Tuning a minibinder against the methyltransferase YrrM

The target was YrrM, a predicted O-methyltransferase from Brachymonas, or possibly one domain of it. Its site combined a hydrophobic patch around Met124, Pro125, Phe127 and Val128 with a polar edge at Ser100 and Ser102, flanked by Arg132, Arg157 and Arg158.

Target sequence: MPAPALLALQQATRAHQRAHGCNAHTFEDGEGLWQLVAAHQPRRVLELGTGLGYTACLMALASPEAVVDTLEGDAIHAELARDQIAQLGLQQRVRLHEGSFSVTLPALQLQAGSLDLVFFDGNMPAFVLVQRFHSLLAPGGLLVCANLELNGPLGARRAKAELNDTTRWQRLPGLENGLTWVARKQGDAALQHELVRSGP

Starting binder, 81 residues: MPKFDDEEIAELAKIFANPKRDSDDLVELFLFAVEGYDLSESQLVALVSGFPKSSYPKLREVLRNAGYSESVIEKVFENAR

Here is the predicted structure of the unmutated complex.
């Protein structure tokens, strides 16, 4: 169950979006995300799209040993998010990186297979990054992919087609009534091919 | 490297041509597409042609940083419409 402070942060995100008409997306399925993260207990989390910090803080609270690296390009959102992270006492485990994804993501120098969960909630089509997320995830790691419909049906169709490739992903129950897809990185695709090659 | 089909390239080019979108966001989208996908020279021409010419210096830099030779980059922009 999400904490009352998280519910207040979710409501503040909605209020900010209404007041400014900005791209501070309000993730609506906090209960579903909480239950997913609590069950999986990821240790290394990457988030693209901090907003005001709601989902980053939620994931850190649901998985007490998690370190969450969260990326935000909007300076106003980043400032507000830092305040919320500090108010929740999470500044040592939720690490905000301000700047565009093309700057902040390479600056992290992430190794292939190093992440347990990627949460994508950015203001760009997921299909251009899904292959990179797959590379960064450990086998069994999760991609939580929000905003699939953001750039129309073609971008959504492409991202969904990639996430439906069962040699690379296992689809899990979605969040936000199916608007947010959850997929687990398959293990041993290379071993699977090797066994077929060397079989009888 | 995954590839785009012709329909996907045409739709992506329409996104790049949208005057309501922030130009720096579109250059960033182009960067991620170039880094994540196997794009032919004709596909690069189609995508670049969606952008206003004011974006071309940043697009050249994206291609240069992705490892395209100057001769390929010049050919792409010579053929852009």
């Amino acid at each position: 169950m999400p904490a009352p402070a998280l519910l207040a942060l979710q409501q503040a995100t909605r209020a900010h979006q209404r007041a400014h008409g900005c791209n501070a997306h309000t993730f609506e399925d906090g209960e579903g995300l909480w239950q997913l993260v609590a069950a999986h207990q990821p240790r290394r989390v990457l988030e693209l799209g901090t907003g005001l910090g709601y989902t980053a803080c939620l994931m850190a609270l649901a998985s007490p040993e998690a370190v969450v690296d969260t990326l935000e390009g909007d300076a106003i959102h980043a400032e507000l998010a830092r305040d919320q992270i500090a108010q929740l006492g999470l500044q040592q485990r939720v690490r905000l990186h301000e700047g565009s994804f093309s700057v902040t993501l390479p600056a992290l120098q992430l190794q292939a297979g190093s992440l347990d969960l990627v949460f994508f909630d950015g203001n760009m089509p997921a299909f251009v990054l899904v292959q990179r997320f797959h590379s960064l995830l450990a086998p069994g790691g999760l991609l939580v992919c929000a905003n699939l419909e953001l750039n129309g049906p073609l971008g959504a169709r492409r991202a969904k087609a990639e996430l439906n490739d069962t040699t690379r992903w296992q689809r899990l129950p979605g969040l936000e009534n199916g608007l947010t897809w959850v997929a687990r990185k398959q293990g041993d695709a290379a071993l699977q091919h090797e066994l077929v090659r060397s079989g009888p | 490297m995954p590839k785009f089909d012709d329909e996907e390239i045409a739709e992506l080019a329409k996104i790049f041509a949208n005057p309501k979108r922030d130009s720096d966001d579109l250059v960033e989208l182009f960067l991620f597409a170039v880094e994540g996908y196997d794009l032919s020279e004709s596909q690069l021409v189609a995508l670049v042609s969606g952008f206003p010419k004011s974006s071309y210096p940043k697009l050249r830099e994206v291609l240069r940083n992705a490892g395209y030779s100057e001769s390929v980059i010049e050919k792409v922009f010579e053929n852009a419409r």

The structures and binding effects described here were all computed, and none was measured. The starting design, which served as the first lead, met the site with its first two helices and nearby loops. A script chose the substitutions, building each mutant on the current lead.

The first mutant had aspartate in place of Glu28, in the binder's second helix, and predicted affinity was about the same. The shorter acid kept hydrogen bonds to the target's Ser100, Ser102 and Phe101 backbone, while losing Met124 and the Ser102 backbone. Either acid seemed to suit this polar edge, and the lead stayed unchanged.

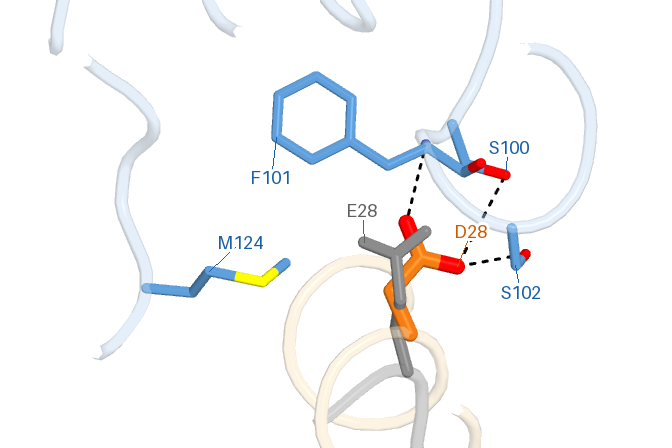
Aspartate in place of Glu28 beside Ser100, Phe101, Ser102 and Met124, with the old side chain gray, the new one orange and target residues blue. Each close-up shows one of several predicted models, with close polar atoms joined by dashes; the text goes by what most predictions agree on, which may be fewer bonds.

Next came tyrosine in place of Phe4, lysine in place of Glu8 and valine in place of Ile15. The mutant was predicted to bind far worse, with no reliable placement on the target. Glu8, in the first helix, had formed a salt bridge with the target's Arg158, which lysine might repel. Phe4's contact with target Phe127 could also have suffered, whereas Ile15 had only grazed the site.

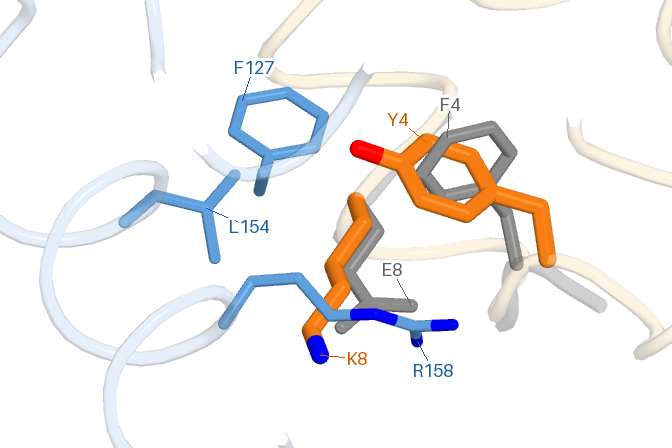
Lysine in place of Glu8 and tyrosine in place of Phe4, overlaid on the earlier pose near target Phe127, Leu154 and Arg158.

With valine in place of Pro2, arginine in place of Glu11 and tryptophan in place of Tyr37, the modelled interaction became much weaker and its geometry uncertain. Pro2 had been peripheral, but Glu11 had rested on the target's Leu154, and Tyr37 on its Phe127. Positive charge near the target's arginines or an oversized ring could each have been responsible.

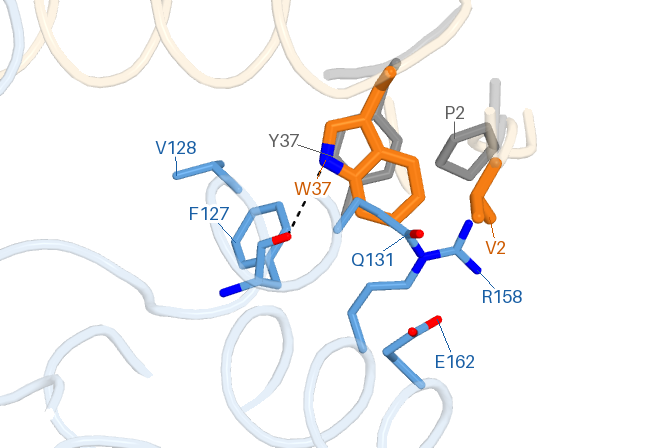
Tryptophan in place of Tyr37 and valine in place of Pro2, with target Phe127, Val128, Gln131, Arg158 and Glu162.

Methionine in place of Phe32, on its own, lowered predicted affinity sharply and left no convincing complex. From the second helix, the ring had nestled among the target's Phe101, Ser102, Met124, Val128, Leu129 and Arg132. Methionine is also hydrophobic, so the pocket probably needed the breadth and rigidity of a ring.

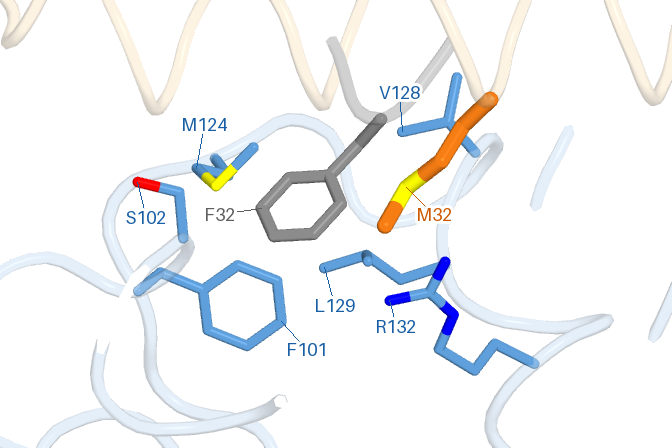
Methionine in place of Phe32, among target Phe101, Ser102, Met124, Val128, Leu129 and Arg132.

Glutamate in place of Lys3, in the binder's opening loop, was roughly level by the score and was not adopted. Both residues bonded to the target's Arg158 through their own backbone, which may explain why reversing the side chain's charge mattered so little.

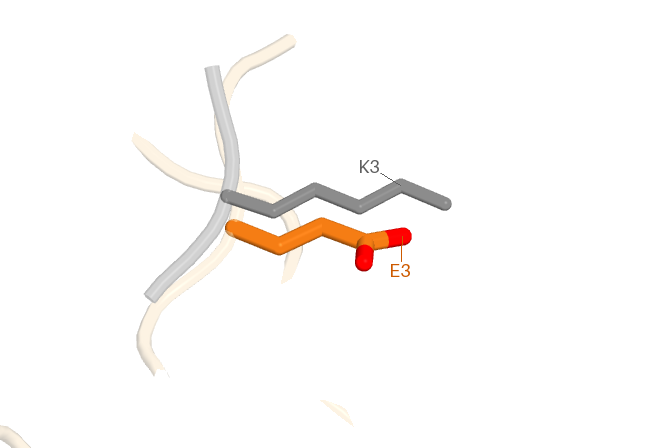
Glutamate in place of Lys3, with no target residue near enough to be drawn.

A mutant with methionine in place of Lys3, arginine in place of Phe4 and lysine in place of Glu35 was predicted to bind worse. Position 3 lost its hydrogen bond, Arg4 only brushed the target's Phe127, and Lys35 could not pair with target Arg132 as the acid had. New salt bridges from the binder's Asp5 and Glu7 to target Arg158 apparently did not compensate.

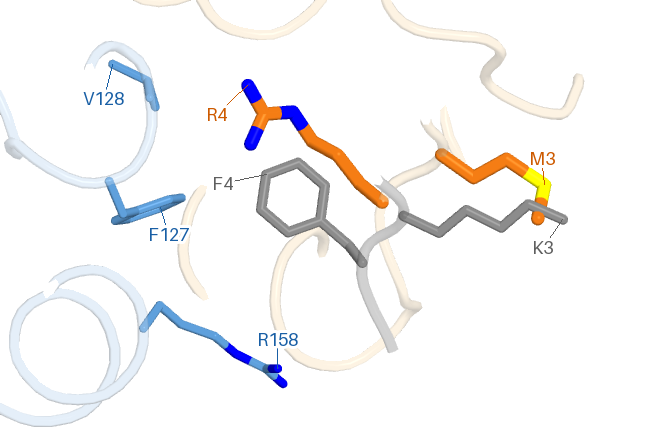
Arginine in place of Phe4 and methionine in place of Lys3, near target Phe127, Val128 and Arg158.

Aspartate in place of Glu8, valine in place of Leu12 and valine in place of Glu35 gave a far inferior mutant by the score, with no dependable binding position. The first two shortened side chains that had reached the target's Arg158 and Phe127, respectively, and the third removed the partner of its Arg132. Their separate costs were unknown.

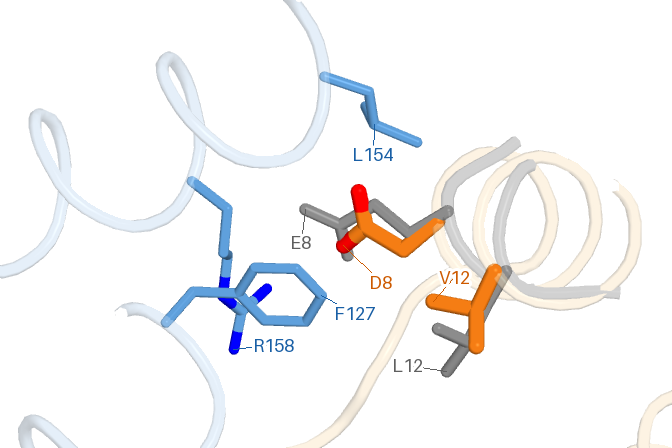
Aspartate in place of Glu8 and valine in place of Leu12, superposed on the earlier pose by target Phe127, Leu154 and Arg158.

The first helix then received isoleucine in place of Glu8, arginine in place of Glu11 and glutamine in place of Leu12. Predicted affinity was much lower, and the model could not settle on a complex. Plausibly, removing acids near the target's Arg158 and offering its Phe127 a polar neighbor spoiled this helix's fit.

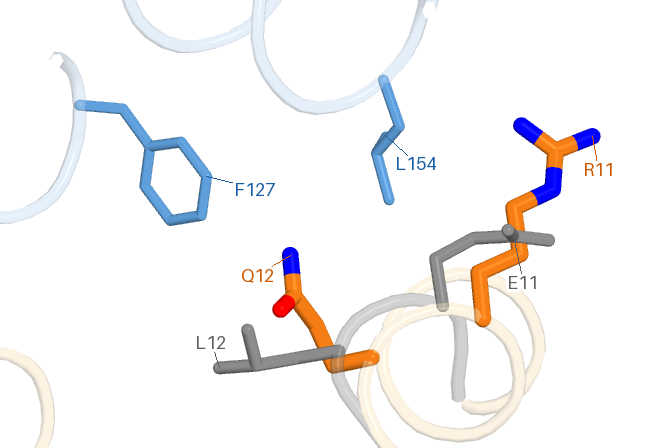
Glutamine in place of Leu12 and arginine in place of Glu11, laid onto the earlier pose near target Phe127 and Leu154.

Phenylalanine in place of Tyr37, in the loop after the second helix, strengthened the modelled interaction. Tyrosine had hydrogen-bonded to the target's Glu162 and Phe127 backbone, whereas the plain ring lay against its Val128 and Gln131. Dropping the hydroxyl perhaps allowed a better nonpolar fit, worth more than those bonds. This mutant became the current lead.

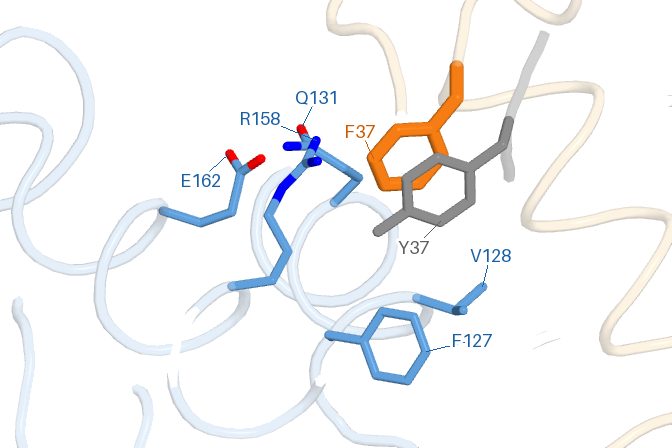
Phenylalanine in place of Tyr37, with target Phe127, Val128, Gln131, Arg158 and Glu162.

Keeping Phe37, the next mutant put arginine in place of Asp25, leucine in place of Glu28 and phenylalanine in place of Leu29. It was predicted to bind much worse and had no trustworthy pose. In the current lead, Asp25 made the hydrogen bonds to the target's Phe101 and Ser102, with Glu28 alongside. Losing both acids may have undone that attachment, or the larger Phe29 may have crowded target Pro125 and Val128.

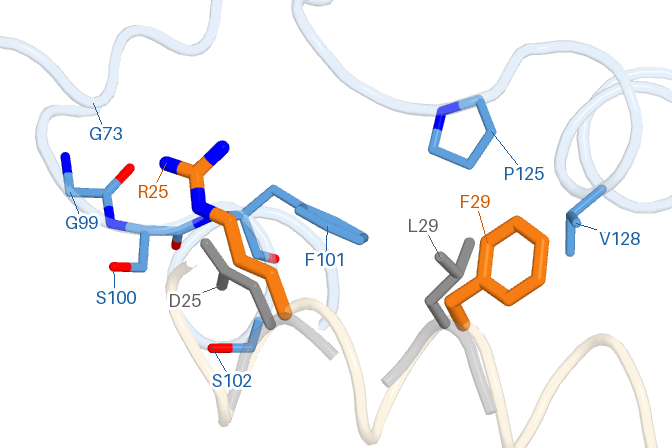
Arginine in place of Asp25 and phenylalanine in place of Leu29, overlaid on the earlier pose near target Ser100, Phe101, Ser102, Pro125 and Val128.

Lysine in place of Pro2, glutamine in place of Lys3 and arginine in place of Leu12 weakened the modelled interaction greatly, leaving the binder's position unresolved. Pro2 had touched the target's Gln131, and Leu12 its Phe127 and Val128. A charge against that greasy surface was a likely liability, though Leu12 was never changed alone.

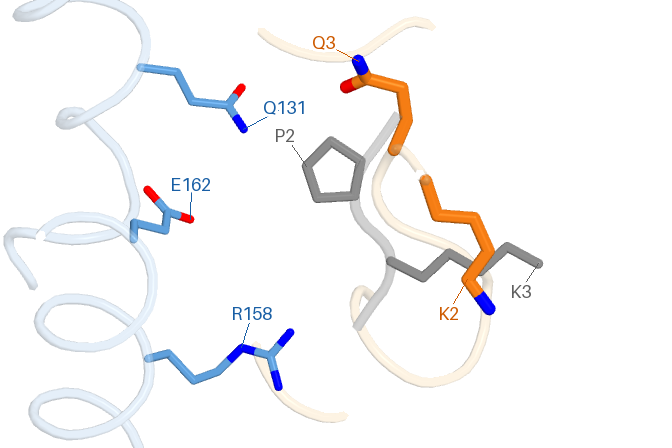
Lysine in place of Pro2 and glutamine in place of Lys3, near target Gln131, Arg158 and Glu162.

For alanine in place of Pro2, tyrosine in place of Asp22 and glutamate in place of Asp25, predicted affinity was lower. Ala2 lost the target's Gln131, and Tyr22 found no stable partner. Glu25 bonded to target Asn123 instead of Phe101 and Ser102, suggesting that the longer acid sat differently at the polar edge.

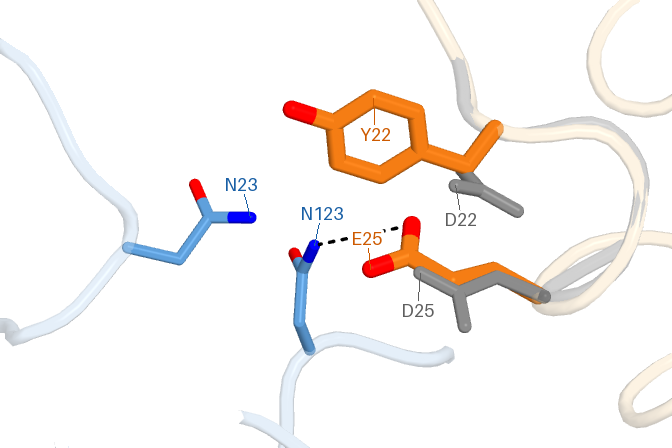
Glutamate in place of Asp25 and tyrosine in place of Asp22 near target Asn23 and Asn123, with the old binder laid onto the new pose.

Lysine in place of Arg21, aspartate in place of Glu28 and leucine in place of Ala33 proved superior by the score. Lys21, in the loop between the helices, bonded to the target's Asn123 and Asn151, much as arginine had. Asp28 hydrogen-bonded to target Ser100, Ser102 and the Phe101 backbone, while Asp25 turned to Asn123. Leu33 covered target Phe127 and Val128, which alanine had scarcely reached. That added packing was an appealing explanation, since Asp28 alone had been neutral in the starting design, but no mutant isolated it. All three substitutions entered the current lead.

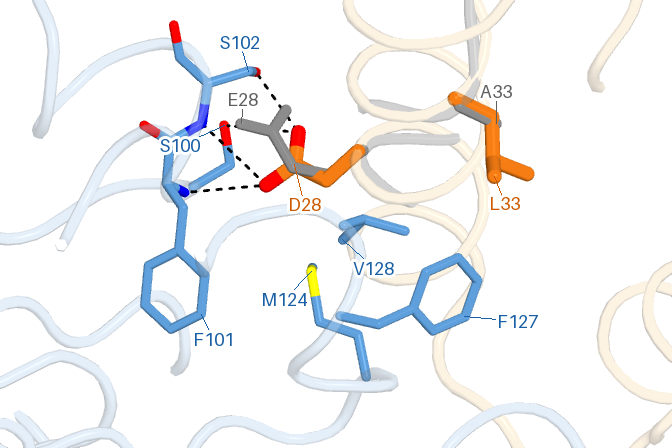
Aspartate in place of Glu28 and leucine in place of Ala33 by target Ser100, Phe101, Ser102, Phe127 and Val128, with the old binder laid onto the new pose.

Threonine in place of Lys21, serine in place of Asp28 and asparagine in place of Leu31 weakened the modelled interaction. Thr21 lost the bonds to the target's asparagines, and Ser28 bonded only to its Ser102, which Asn31 still touched. The thinner hydrogen-bond network probably contributed.

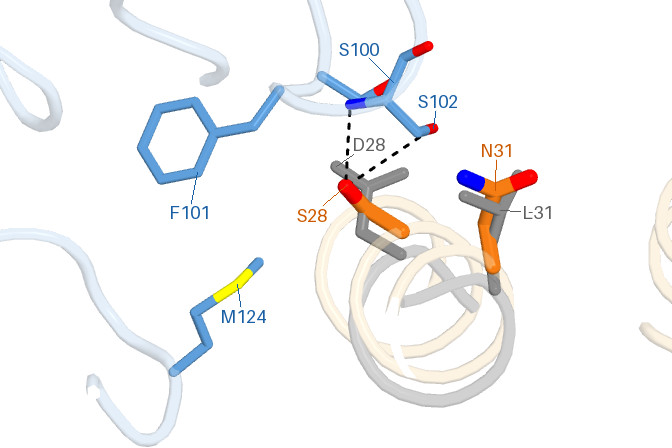
Serine in place of Asp28 and asparagine in place of Leu31, beside target Ser100, Phe101, Ser102 and Met124.

Another mutant combined asparagine in place of Lys21, isoleucine in place of Leu29 and tyrosine in place of Phe32, and was predicted to bind far worse. Asn21 lost steady contact, and Ile29 traded the target's Val128 for Met124. Tyr32 stayed in the pocket and added hydrogen bonds to the target backbone at Phe101 and Ser102. Its hydroxyl may nonetheless have displaced the binder, since the binder's Phe37 also left target Val128.

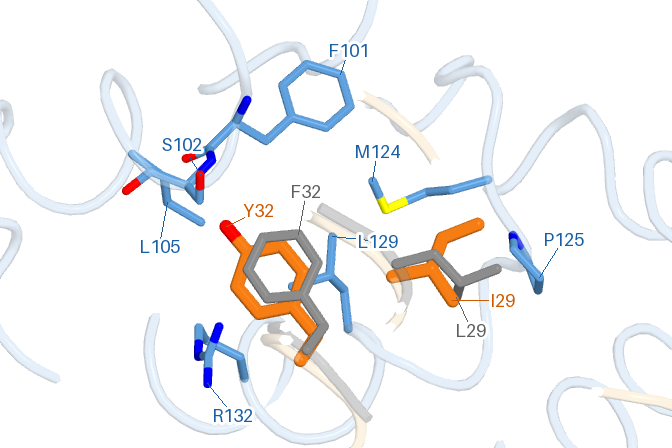
Tyrosine in place of Phe32 and isoleucine in place of Leu29, among target Phe101, Ser102, Met124, Pro125, Leu129 and Arg132.

With phenylalanine in place of Leu31, in the second helix, predicted affinity was lower. Both side chains rested on the target's Ser102, so the contacts did not explain the decline.

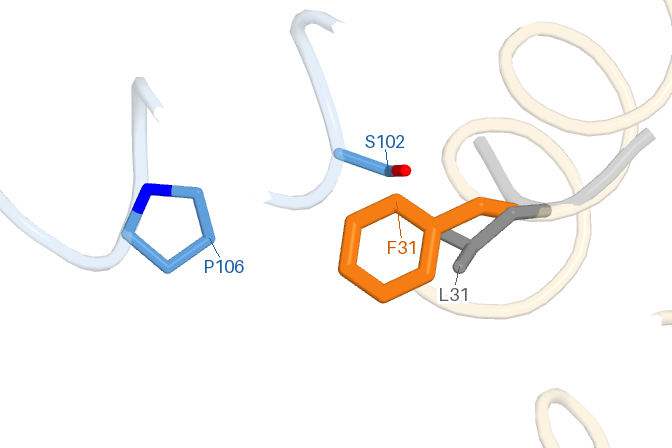
Phenylalanine in place of Leu31, near target Ser102 and Pro106.

The best design overall therefore carried Lys21, Asp28, Leu33 and Phe37. It was predicted to bind far better than the starting design, with a confidently modelled interface.

Final binder: MPKFDDEEIAELAKIFANPKKDSDDLVDLFLFLVEGFDLSESQLVALVSGFPKSSYPKLREVLRNAGYSESVIEKVFENAR

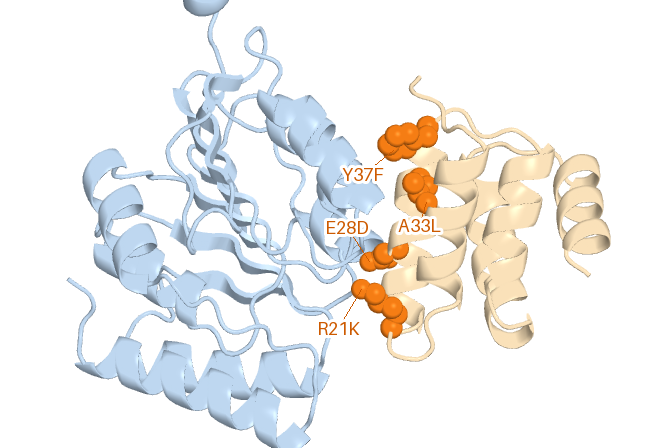
The final complex, with the target pale blue, the binder pale orange and side chains that differ from the start as orange spheres.

The predictions favored a hydrophobic center on the binder: phenylalanine at 32 in the pocket beside the target's Phe101 and Met124, with Phe4, Leu12, Leu29, Leu33 and Phe37 covering its Pro125, Phe127 and Val128. Around that center, the favored design placed acids at binder positions 25 and 28 facing target Asn123 and the serines, a long basic side chain at 21 reaching Asn123 and Asn151, and glutamates at 8 and 35 pairing with Arg158 and Arg132.

Single substitutions argued against methionine at binder position 32, phenylalanine at 31 and tyrosine at 37, while position 3 tolerated a charge reversal. Less certainly, because these changes came in groups, the predictions discouraged positive charges facing the target's arginines, short side chains at 21, and polar residues against Phe127.